The target is a DUF3263 domain-containing protein from Actinomycetes: MALSQLDLAVLAVERRTFRRRGEKEQAVRDELDLSATRYYQRLNALLDDPEALAADPVLVGRLRRLRDERTAGRDLDVGPAPRGQRDDRQDPPG

The starting binder is a 123-residue nanobody, numbered sequentially along its chain: QVQLVETGGGLVQAGGSLRLSCAASGSIAGILGLGWFRQAPGKEREFVATIGRISGKTYYADSVKGRFTISRDNGKNMVYLQMHSLKPEDTAIYYCAAGRRFPLVSPSDYDYWGQGTQVTVSS

The site brings together two mostly helical stretches of the target, Q5 to R16 and R29 to D33. The nanobody meets it with all three binding loops: CDR1 through A29 and L32, CDR2 through R53, I54, S55 and K57, and CDR3 through R101, F102 and P103.

All structures and shifts in binding here come from computation, and none has been checked by measurement. Each mutant is built on and compared with the running best, initially the starting binder.

## Mutant 1: A29G/R101D

For A29G/R101D, binding to the target probably deteriorates sharply. In the starting binder, A29 rests against target L8 and R101 against target R16. Glycine removes a methyl group and aspartate reverses a charge. The mutant has no reliable placement on the target, so its new contacts are unknown.

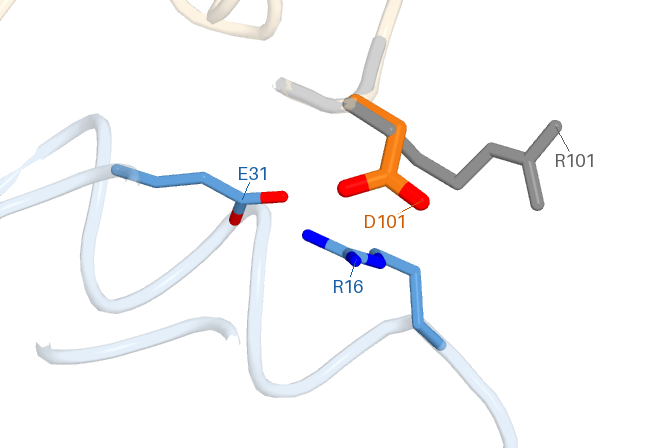
R101D overlaid on the earlier pose, with the old side chain in gray, the new one in orange, and target R16 and E31 in blue. Each close-up shows one of several predicted models, with close polar atoms joined by dashes; a bond that most other predictions lack is treated as absent in the text.

## Mutant 2: R101K/F102N

With R101K/F102N, predicted binding weakens greatly, and no clear pose emerges. Binder F102 lies against target D30 and E31, with a backbone hydrogen bond to E31. Since lysine preserves the charge at 101, losing the aromatic ring is a plausible cause, though the pair cannot separate the two effects.

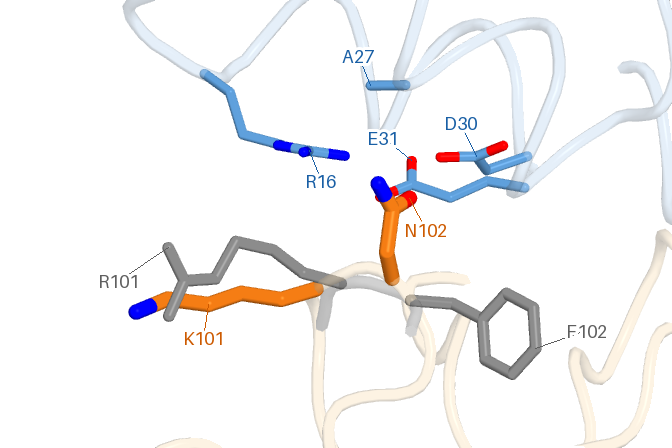
R101K/F102N overlaid on the earlier pose, near target R16, A27, D30 and E31.

## Mutant 3: A29F/S55G

A29F/S55G is expected to leave the nanobody a much weaker binder. Its S55 hydrogen-bonds to the backbone of target D30 and E31 and nestles against E31 through D33. Glycine gives up the hydroxyl, while phenylalanine at 29 may crowd target L8. The resulting pose is uncertain.

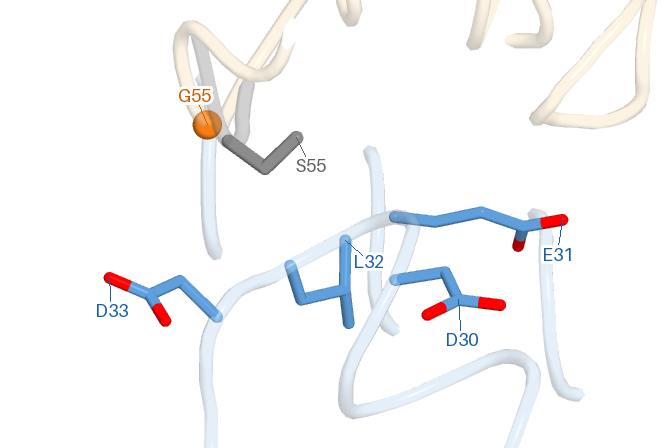
S55G overlaid on the earlier pose, beside target D30 through D33.

## Mutant 4: L32F/R100L

For L32F/R100L, predicted binding to the target is higher. Binder L32 touches only target E31, whereas F32 spreads across target A9, A12, V13, E31 and L32. The broad ring seems to suit this largely nonpolar patch spanning both helices. Position 100 only grazes target R16 before and after, so the contacts point to F32, although neither change is tested alone.

Elsewhere, binder K57 gains a salt bridge to target D33 and binder K76 meets target Q5, while binder A29 leaves target L8. Both changes carry forward into the new running best.

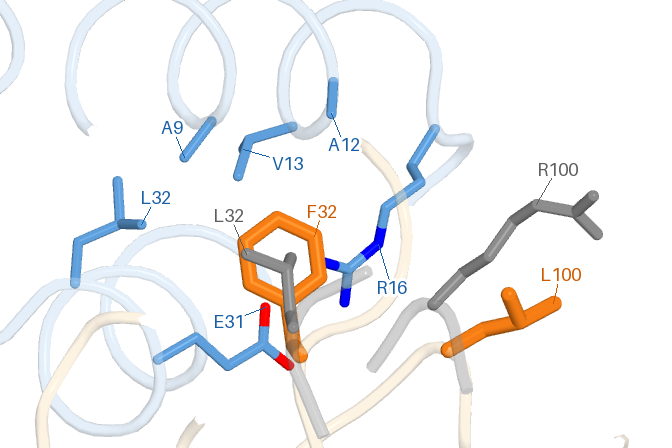
L32F/R100L with target A9, A12, V13, R16, E31 and L32.

## Mutant 5: G30S/F102H

The modelled interaction between the target and the G30S/F102H mutant suffers badly, with no dependable pose. Binder G30 in CDR1 only brushes target A12, but glycine may permit a loop shape that serine resists. Histidine keeps a ring at 102, though perhaps too polar a ring to replace phenylalanine against target D30.

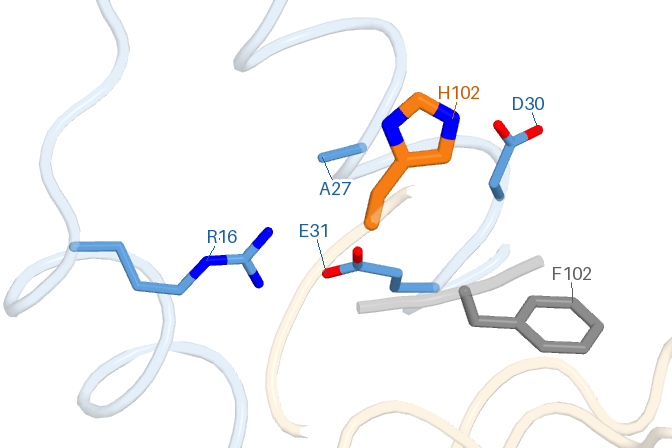
F102H overlaid on the earlier pose, near target R16, A27, D30 and E31.

## Mutant 6: I54F/R101T

For I54F/R101T, predicted binding deteriorates steeply. In the running best, I54 fits against target Q5, A9 and L32, and R101 forms a salt bridge with target E23 while sitting near the like-charged R16. Threonine cannot keep that bridge, and phenylalanine may be too bulky at 54, but the new contacts are unresolved.

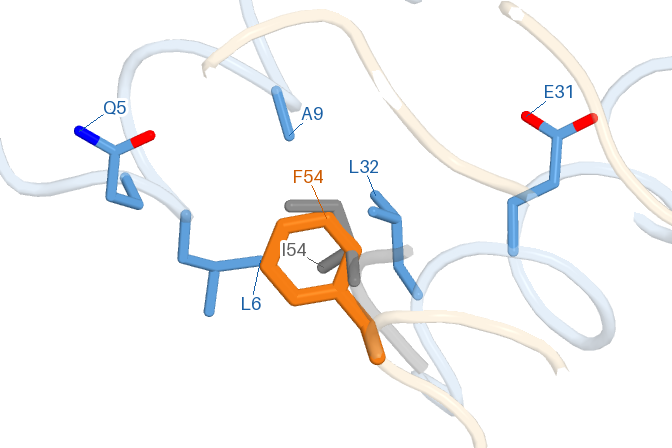
I54F among target Q5, L6, A9, E31 and L32.

## Mutant 7: R101Q/F102L

With R101Q/F102L, computed binding weakens severely, and the pose is in doubt. Glutamine lacks the charge that pairs with target E23. Leucine stays hydrophobic, but its branched shape may be a poor substitute for a flat ring against target D30.

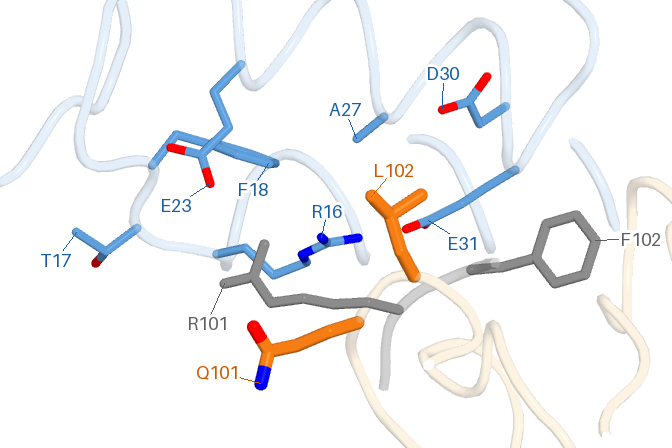
R101Q/F102L with target residues including R16, E23, D30 and E31.

## Mutant 8: G30R/R53T

G30R/R53T leaves a far weaker predicted binder that cannot be placed with confidence. Arginine puts a long, charged side chain where glycine skims the nonpolar target A12. In CDR2, threonine is probably too short to keep R53's hydrogen bond to target Q5.

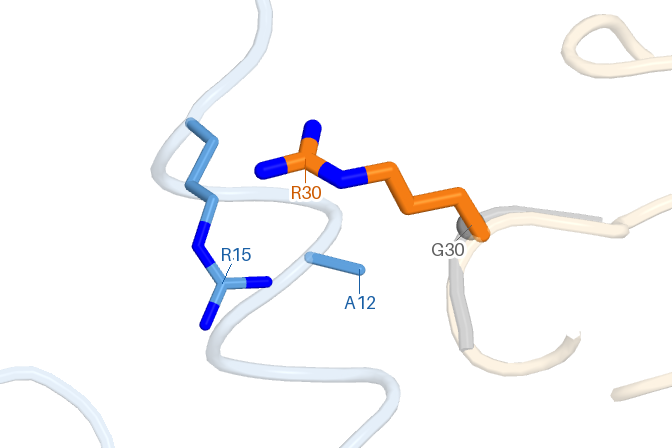
G30R overlaid on the earlier pose, beside target A12 and R15.

## Mutant 9: F32W/I54W

For F32W/I54W, expected binding is much lower. Binder F32 and I54 both lean on target A9 and L32, so two tryptophans may overfill a shared space. There is no trustworthy pose to confirm it.

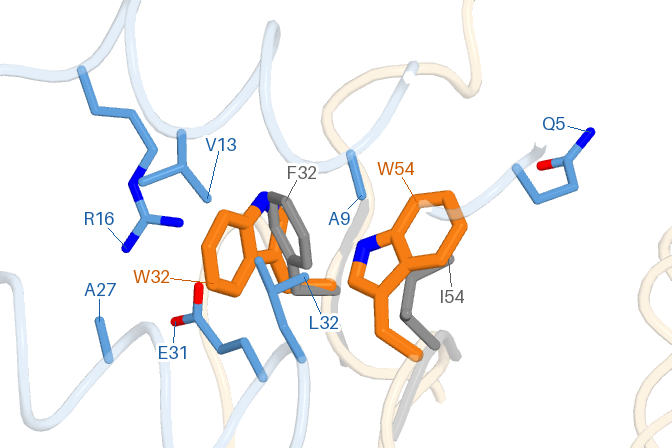
F32W/I54W overlaid on the earlier pose, with target residues including Q5, A9, V13 and L32.

## Mutant 10: S55N/L100Q

The predicted interaction with the target suffers heavily with S55N/L100Q. Binder N55 still hydrogen-bonds to the backbone of target D30, but loses serine's backbone-to-backbone bond with E31 and its close fit along E31 through D33. Q100, like leucine, hardly reaches target R16.

The losses spread: binder K57 gives up its hydrogen bond to target R29, and binder K76 and F102 part from target Q5 and D30, respectively. Even a modestly larger residue at 55 may push the nanobody out of its seat.

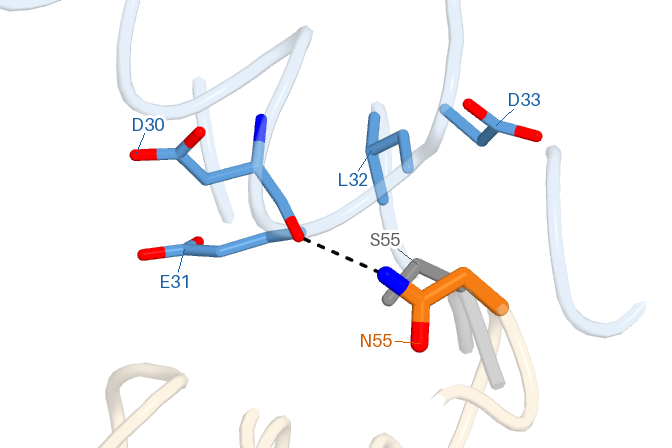
S55N beside target D30 through D33.

## Mutant 11: I54Y/S55Y

For I54Y/S55Y, modelled binding deteriorates drastically, leaving no settled pose. Binder I54 and S55 both sit against target L32, with serine close enough to bond to the target's backbone. Adjacent tyrosines probably block so near an approach.

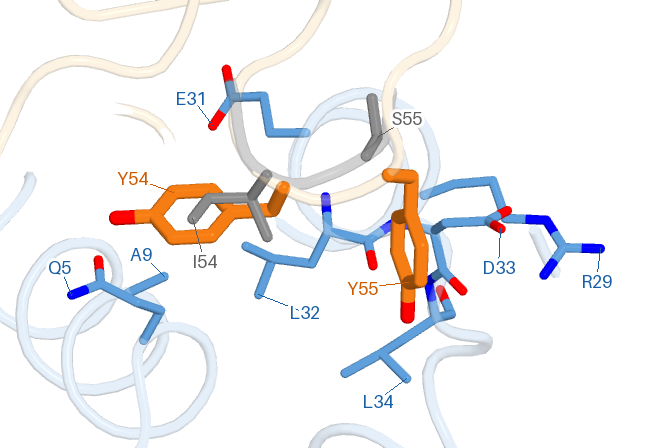
I54Y/S55Y overlaid on the earlier pose, with target residues including A9, E31, L32 and D33.

## Mutant 12: R53Y/F102L

With R53Y/F102L, binding is predicted to weaken greatly. The binder loses the arginine that bonds to target Q5 and the ring that covers target D30, and the new contacts are unclear. F102L now appears in two large losses with different partners, which casts suspicion on it without isolating it.

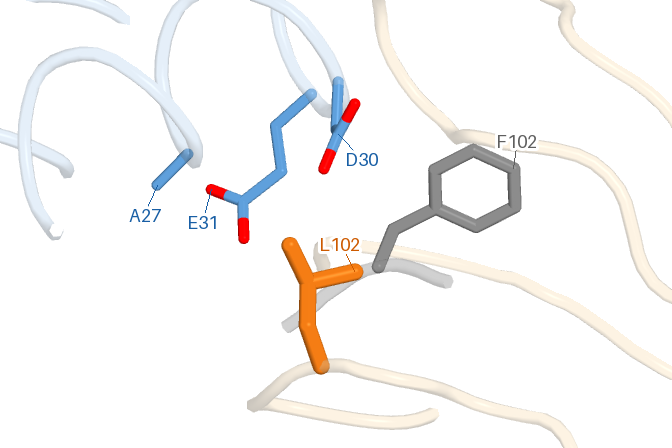
F102L overlaid on the earlier pose, near target A27, D30 and E31.

## Mutant 13: F102D/P103L

F102D/P103L is computed to leave a much weaker binder, with no convincing pose. Binder F102 and P103 both press on target D30. Aspartate would bring negative charge toward the acidic D30 and E31, and removing proline may loosen CDR3.

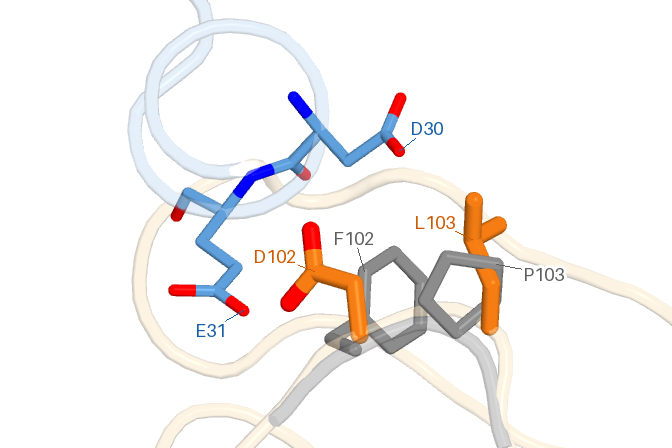
F102D/P103L overlaid on the earlier pose, beside target D30 and E31.

## Mutant 14: F32P/P103I

For F32P/P103I, predicted binding is far lower, and the placement is unreliable. Proline is unlikely to span target A9, A12 and V13 as F32 does, and it may distort CDR1. Isoleucine at 103 also removes a backbone constraint next to target D30.

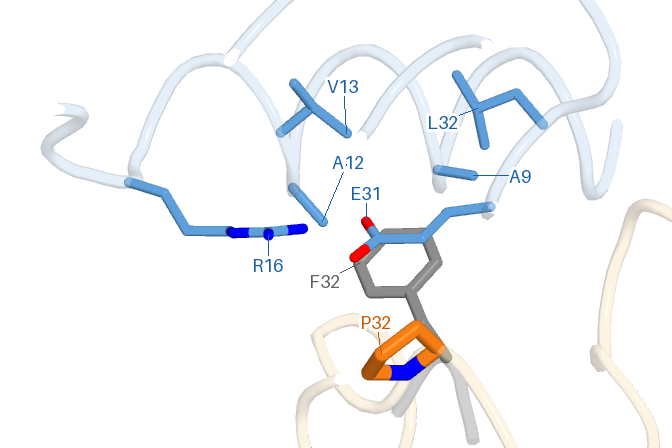
F32P overlaid on the earlier pose, facing target A9, A12, V13, R16, E31 and L32.

## Mutant 15: I54H/S55H

The interaction between the target and the I54H/S55H mutant is expected to suffer severely. One polar ring replaces isoleucine against the nonpolar target A9 and L32, and another replaces serine along the target's backbone. No firm pose results, but crowding is again a reasonable guess.

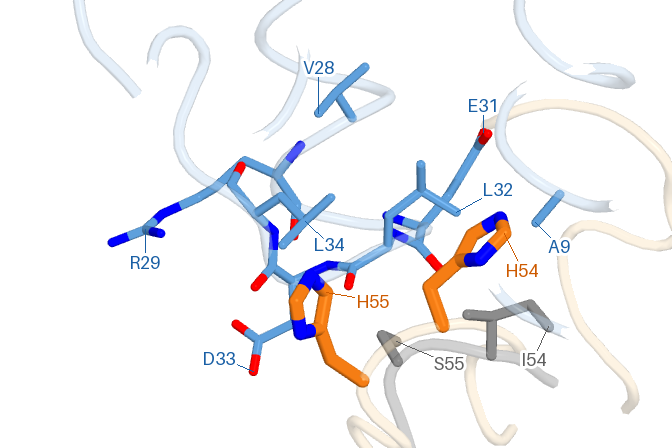
I54H/S55H overlaid on the earlier pose, with target residues including A9, E31, L32 and D33.

## Mutant 16: P107A/S108R

For P107A/S108R, predicted binding to the target improves. Neither CDR3 position makes lasting contact with the target before or after, so the contacts do not explain the gain. Altered loop shape or added positive charge facing an acidic site could contribute. Both changes join the running best.

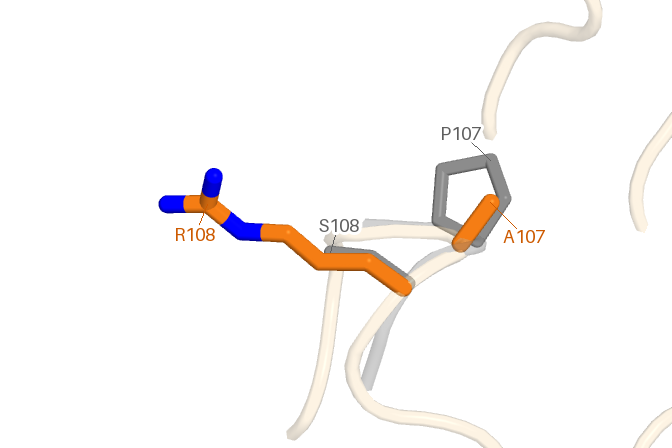
P107A/S108R, with no target residue close enough to draw.

## Mutant 17: I54F/D111T

With I54F/D111T, modelled binding weakens sharply. Binder I54 now touches target A9 and L32, and F54 adds Q5 and L6. However, neighboring S55 loses its backbone bond to target E31 and its fit against E31 and L32. Position 111 in CDR3 has no stable contact either way. The larger ring seems to gain its contacts at the expense of more valuable ones next door, though D111T could also matter.

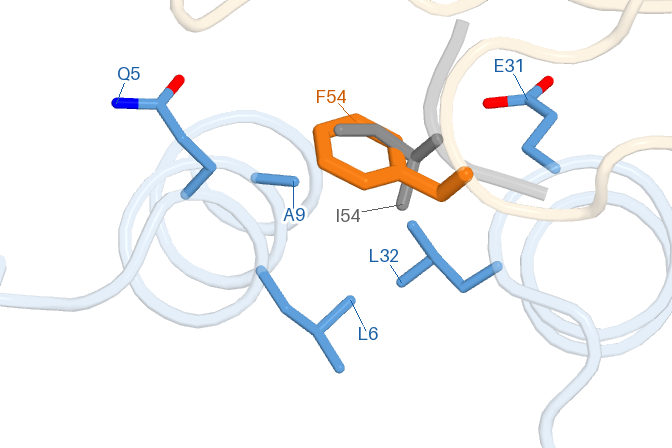
I54F among target Q5, L6, A9, E31 and L32.

## Mutant 18: F32I/R101D

F32I/R101D leaves a far weaker predicted binder with no well-defined pose. Isoleucine probably cannot match F32's reach across both target helices. Binder R101 by now only brushes target R16 and E31, but aspartate there could be repelled by E31.

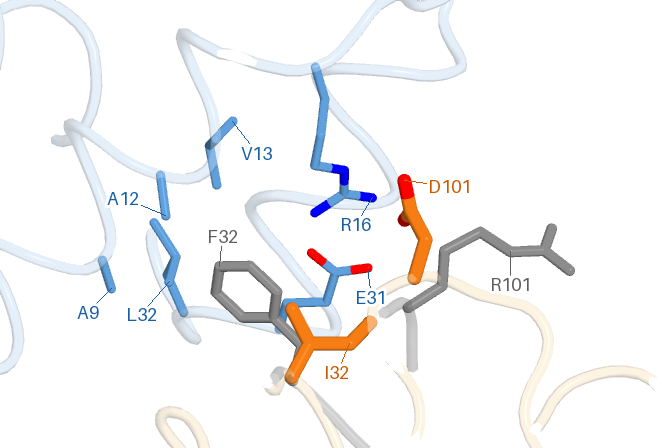
F32I/R101D overlaid on the earlier pose, near target A9, A12, V13, R16, E31 and L32.

## What the target wants

The overall best is mutant 16, which carries L32F/R100L/P107A/S108R, has a confidently modelled interface and is predicted to bind far better than the start: QVQLVETGGGLVQAGGSLRLSCAASGSIAGIFGLGWFRQAPGKEREFVATIGRISGKTYYADSVKGRFTISRDNGKNMVYLQMHSLKPEDTAIYYCAAGLRFPLVSARDYDYWGQGTQVTVSS

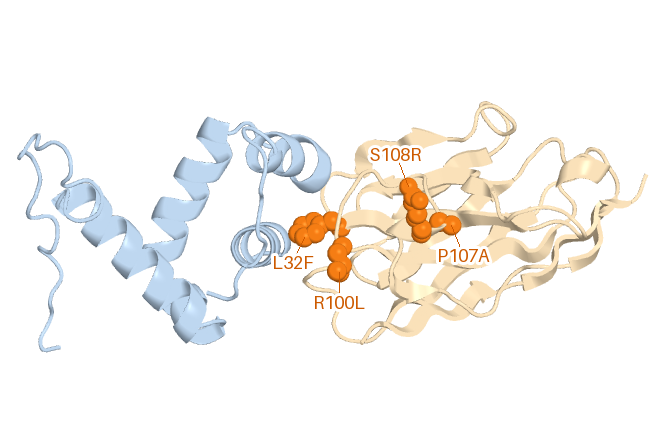
The final complex, with the target in pale blue, the binder in pale orange and the side chains that differ from the start as orange spheres.

The predictions favor phenylalanine at binder position 32, covering target A9, A12, V13, E31 and L32, with the compact, hydrophobic I54 beside it. They favor a small hydrogen-bonding serine at 55 against the backbone of target D30 and E31. The binder's aromatic F102 and rigid P103 rest on target D30. Two binder residues that were never varied complete the interface: the positive K57 bonds to target R29's backbone and pairs with D33, and framework N74 hydrogen-bonds to target Q5.

The predictions disfavor rings at binder position 54, extra bulk at 55, replacing either F32 or F102, and acidic residues facing target D30 and E31. Every mutant that replaces binder G30, R53 or R101 also fares much worse. Because the changes all come in pairs, these preferences are inferences, but together they suggest filling the nonpolar patch without disturbing CDR2's close fit to the target's backbone.